# Interface mutations in a nanobody against a DUF4864 protein

The target was a DUF4864 domain-containing protein from Halobacteriales.

Target sequence: MPEDPDEHGRSESDDTHSLPEPSPTHGAEDVVRIQVEALRHNDHPRDDAGIETAWRFASPANRANTGPFDAFRRMVRSEPYAAMVDHREATLGPVEVRDRRATAEVALTGPEGRSRTYRFRLSRDHRGDLDGCWLTDAVMTA

Starting nanobody (VHH), numbered sequentially along the chain: QVQLVETGGGLVQPGGSLRLSCTASGFTFSRHSMTWYRQAPGKQRELVAVISVIDGKTNYTDSVRGRFTISRDNTKNMVYLQMNSLKPEDTAVYYCNVLGYNSWGQGTQVTVSS

A model of the two together, with the target as the first chain:
């Protein structure tokens, strides 16, 4: 079985679904789609599972800037990122991959109907168990 | 626990067709994009096709575009891969999966022999 997430309450709330995890078999586009899908149904299978998925795909550099997880969670639930949580619909726009770097645009409609476009910046030059995995370095408004 | 069962593989001549099926359980199927991957002997597993829930689009690796079609039936929790105009280089074990998950079924063997 995939590992439990390293956060309080995860093992005690024990659900039957594991969350997505980084893998070298994912392309950069796949990593963006994984996170957007998870955030659309943020509280399935458990509260903030979508945000936790986004955290699992956050690069070490991203985590150094936005962590620990509780801080990351508050950031995602705040402007300008809040529209991603429980969004109504999304469209993946241009994805550009150059060597070990990628960018992708996501246009989405937030839960209250506001439209936002985000630019994901990704890389795959990480170490150890993350070797070969695309991970998110930053998400910015576009 | 995510469970994925692939069926429909077999031995086929070049130019032939096969339809692979995948039965999925242990998660809310309709909320997740689904994929097909394949792994030929001695090679890394590679993405073949995606059917996305975000925007409804399908996408394919270049070597199968126009020959393979991914589809799904949310009422049966099934994913399909229709493979037409099969070539010897399509010989591989085929796996379905939930996009982003690293837990695999047994796969189904497709062999295209001249």

All structures and binding effects were computed, not measured, and may be mistaken.

## CDR3 positions 99 and 102

With L99K, the binder was predicted to bind the target far less readily than the starting design. Binder L99 had rested against target D30, R33 and I34, whereas the lysine variant could not be placed reliably. Although D30 offered an opposite charge, burying a lysine beside R33 and the hydrophobic I34 was probably costly.

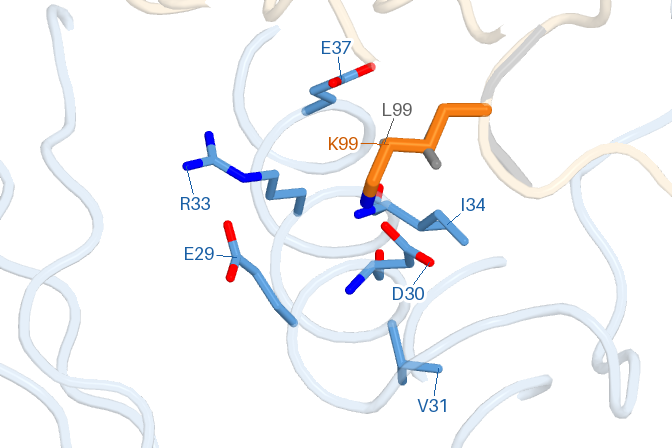
L99K laid onto the earlier pose near target D30, R33 and I34, with the old side chain gray, the new one orange and target residues blue. Throughout, dashed lines are the polar contacts of just the one model drawn; the text follows the consensus of the predictions, so the two can differ.

The N102Y mutation greatly weakened modelled binding. Binder N102 had only grazed target S23, yet the tyrosine variant had no well-defined position on the target. The ring may have been too bulky, but so marginal a contact did not explain the size of the loss.

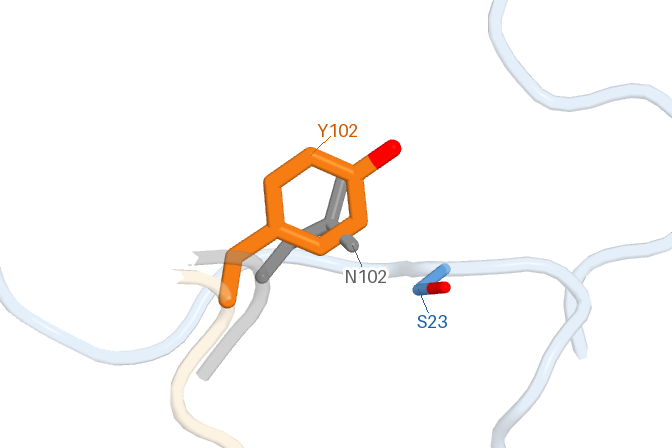
N102Y beside target S23.

As a result of L99H, predicted affinity fell sharply, and no dependable complex emerged. Histidine is flatter and more polar than leucine, and presumably fitted poorly against target I34 and the aliphatic part of R33.

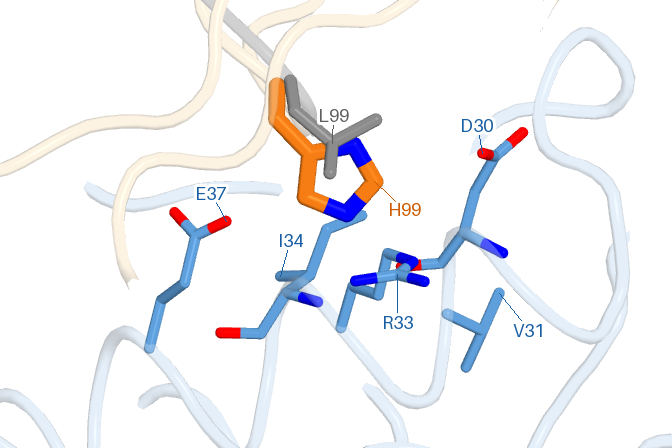
L99H laid onto the earlier pose, with target D30, R33 and I34.

## The CDR2 tip and neighboring CDR1

Carrying I54V, the binder was expected to attach less firmly. Binder I54 had packed against target R33, V36, E37 and A90, while the valine variant's placement was uncertain. Valine keeps the branching of isoleucine but has one carbon fewer, so it may have lacked the reach to cover this patch.

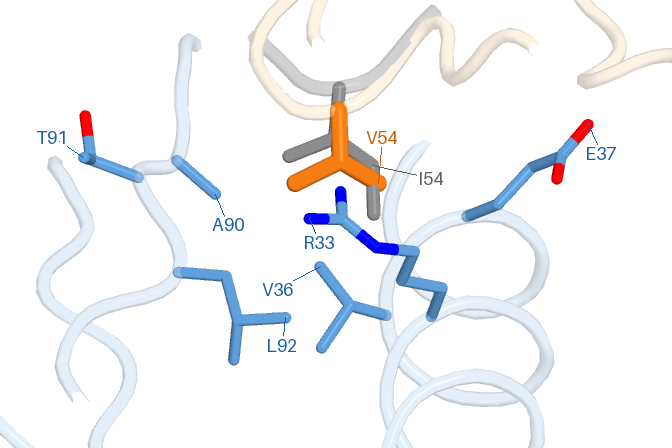
I54V among target R33, V36, E37 and A90.

With D55Y, the binder engaged the target far less readily in the prediction. Binder D55 had formed a salt bridge with target R33, which a neutral tyrosine cannot reproduce. The variant settled into no clear binding mode, consistent with a need for that charge pair.

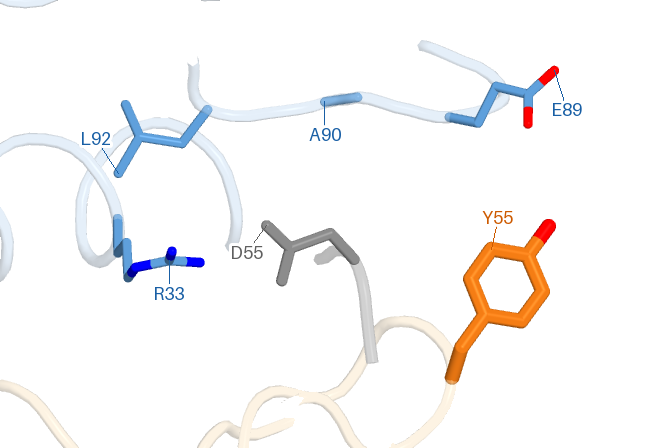
D55Y laid onto the earlier pose, near target R33, E89, A90 and L92.

In CDR1, H32S severely weakened computed binding and left the complex poorly defined. Binder H32 had made only glancing contact with target E37, too little to account for the result. One possibility was that histidine supported the loop, where binder S33 hydrogen-bonded to E37 and binder R31 lay against target H41 and H44.

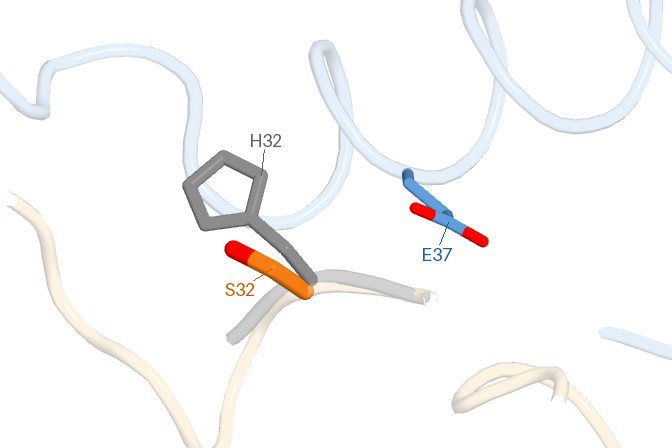
H32S beside target E37.

Following D55Q, predicted affinity dropped steeply, and the binder could not be positioned with confidence. Glutamine can form hydrogen bonds but lacks the charge with which aspartate had paired with target R33. Polarity alone therefore seemed insufficient at this position.

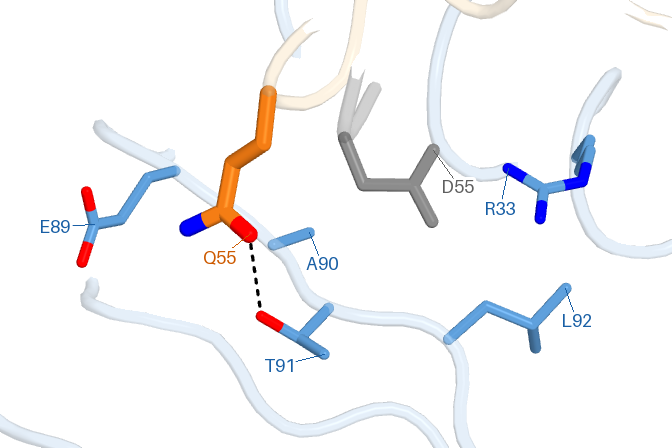
D55Q near target R33, E89, A90 and L92.

Bearing I54L, the binder was predicted to attach more firmly, and this variant replaced the starting design as the incumbent. Leucine kept the packing against target R33, V36 and E37 but not A90, and binder Y37 lost its hydrogen bond to the backbone of target T25. These contacts did not explain the gain. Taken with I54V, the result suggested that the patch suited a side chain of isoleucine's size that branched farther from the backbone.

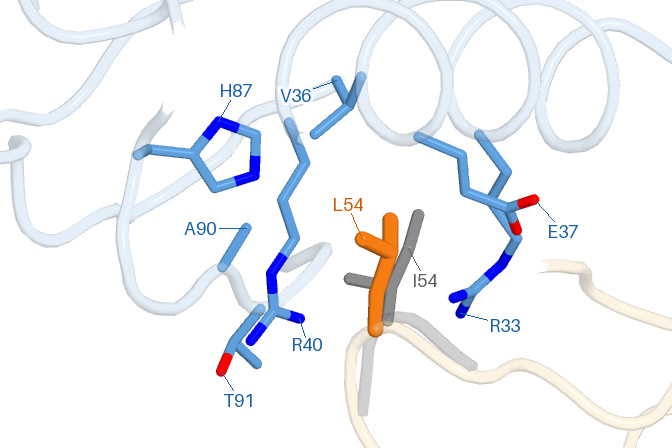
I54L among target R33, V36, E37 and A90.

## Positions 59 and 100 along the target helix

With N59K added, the binder was modelled to bind more readily than the incumbent. Binder N59, in CDR2, had scarcely reached target E29, whereas lysine formed a salt bridge with target D30. A long, positively charged side chain plausibly complemented this acidic end of the helix. The mutation was carried forward with I54L.

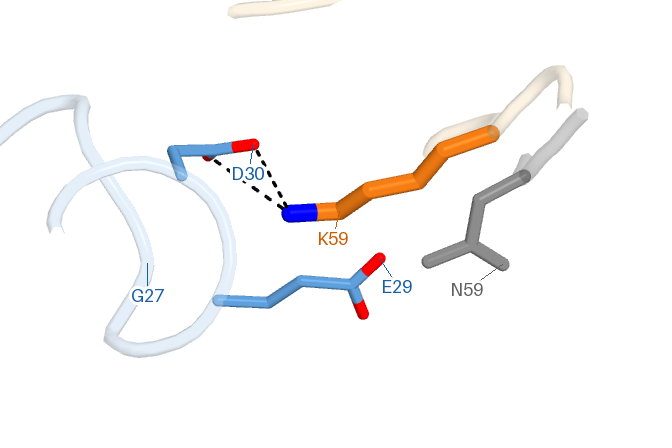
N59K near target G27, E29 and D30.

In CDR3, G100L weakened predicted binding. Binder G100 had shared a backbone-to-backbone hydrogen bond with target E21; leucine instead packed against target I34, E37 and A38 in a shifted pose. Binder R31 gained a backbone hydrogen bond to target H41, and binder K59 gained packing against target D30. However, R31 lost its hydrogen bond and packing with target H44, and binder V53 came away from target E37. The new contacts apparently did not repay those given up, and glycine was retained.

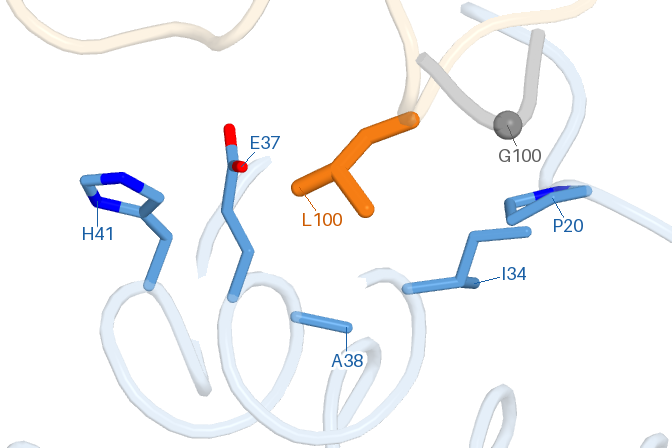
G100L with the old binder laid onto the new pose, near target I34, E37 and A38.

## Side chains around target D30 and R33

As a result of L99F, computed affinity decreased greatly. In the incumbent, binder L99 sat against target D30 and I34, but the phenylalanine variant yielded no reliable arrangement. Because phenylalanine is also hydrophobic, size and shape seemed to matter here as well as polarity.

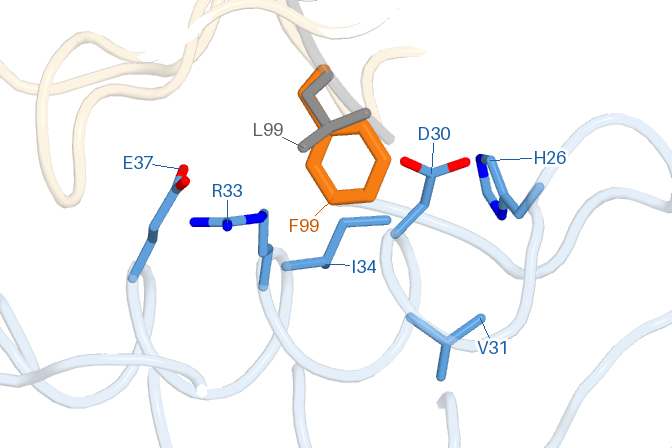
L99F laid onto the earlier pose, with target H26, D30, R33 and I34.

Carrying D55E, the binder was expected to hold the target far less firmly. Glutamate preserved the salt bridge with target R33, so the contacts offered no explanation. Alongside D55Y and D55Q, this suggested that the position needed aspartate's short reach as well as its charge, perhaps to maintain the geometry of the CDR2 turn.

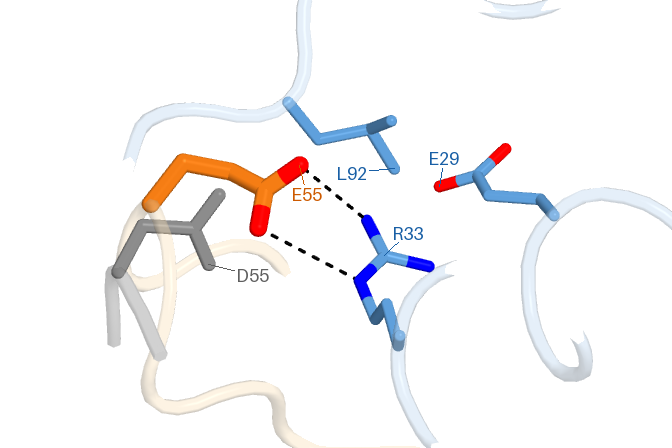
D55E near target E29, R33 and L92.

With S52K, the binder was predicted to bind much less readily. Binder S52, in CDR2, had hydrogen-bonded to target R33 and packed against it, while the lysine variant had no convincing placement. Bringing a positive charge close to that arginine probably caused repulsion.

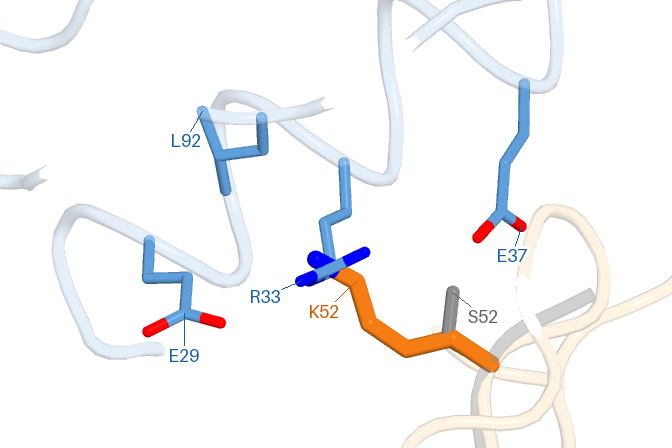
S52K laid onto the earlier pose, near target E29, R33 and E37.

At the same position, S52Y greatly strengthened modelled binding and joined I54L and N59K in the incumbent. Tyrosine still packed against target R33 but hydrogen-bonded to target D30 instead. The pose shifted, giving binder K57 a salt bridge with target E29 and binder Y101 a hydrogen bond to the backbone of target S18. Meanwhile, binder R31 lost its contacts with target H44, and binder L54 left target V36.

A neutral aromatic ring can lie along an arginine while its hydroxyl reaches a nearby carboxylate, which may explain why tyrosine fared so differently from lysine. The contacts gained elsewhere probably contributed too.

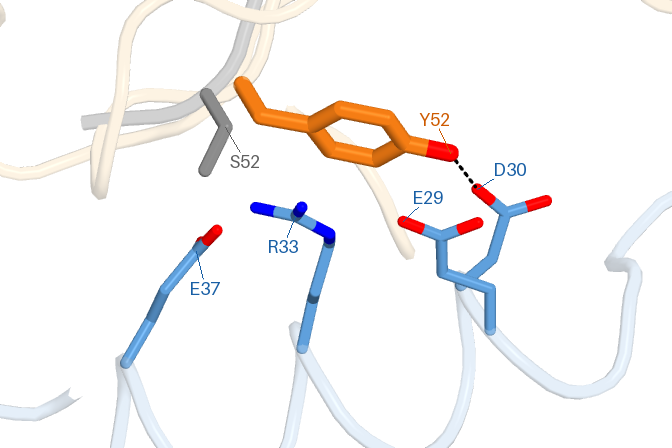
S52Y among target E29, D30, R33 and E37.

Following L99Y, predicted affinity fell far below the incumbent's. Leucine's packing against target D30 and I34 gave way to an uncertain pose. As with histidine and phenylalanine, a rigid ring appeared to fit this site poorly.

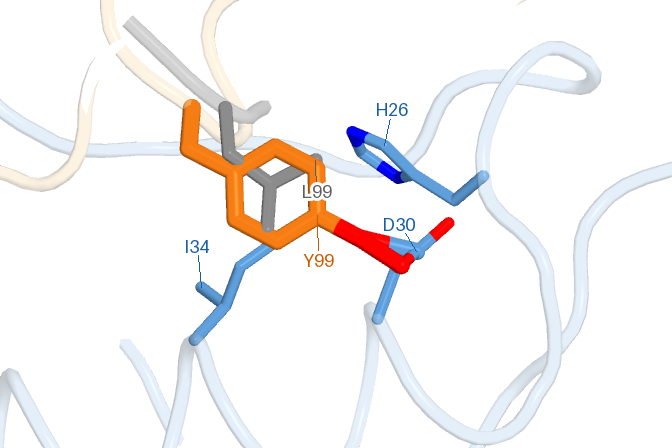
L99Y near target H26, D30 and I34.

## The interface as a whole

The best design combined S52Y, I54L and N59K, all in CDR2. It was predicted to bind far better than the starting nanobody, and its interface was modelled with confidence.

Final sequence: QVQLVETGGGLVQPGGSLRLSCTASGFTFSRHSMTWYRQAPGKQRELVAVIYVLDGKTKYTDSVRGRFTISRDNTKNMVYLQMNSLKPEDTAVYYCNVLGYNSWGQGTQVTVSS

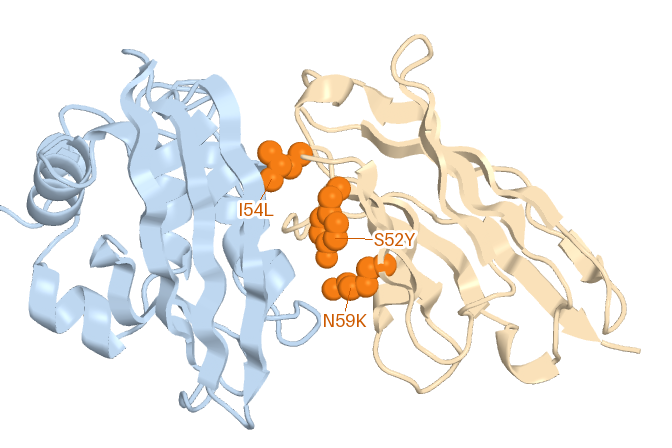
The whole final complex, with the target pale blue, the binder pale orange and the side chains from S52Y, I54L and N59K as orange spheres.

Overall, the predictions favored a binder that matched both the charges and the shape of the target helix from E29 to E37. In CDR2, this meant tyrosine at 52 against target R33 and D30, aspartate at 55 paired with R33, and lysines at 57 and 59 paired with target E29 and D30, respectively. Leucine was preferred at 54, where it finally rested on target A90, while binder S33 and V53 engaged target E37.

In CDR3, the predictions favored leucine at 99 against target D30 and I34, and glycine at 100 for backbone pairing with target E21. Binder Y101 covered target S18 to P20, although no substitute was tested there. They disfavored lysine or rings at 99, leucine at 100, valine at 54, lysine at 52 and every replacement tried for D55, even glutamate. They also favored keeping binder H32 and N102, where sparse contact with the target did not mean that a mutation would be tolerated.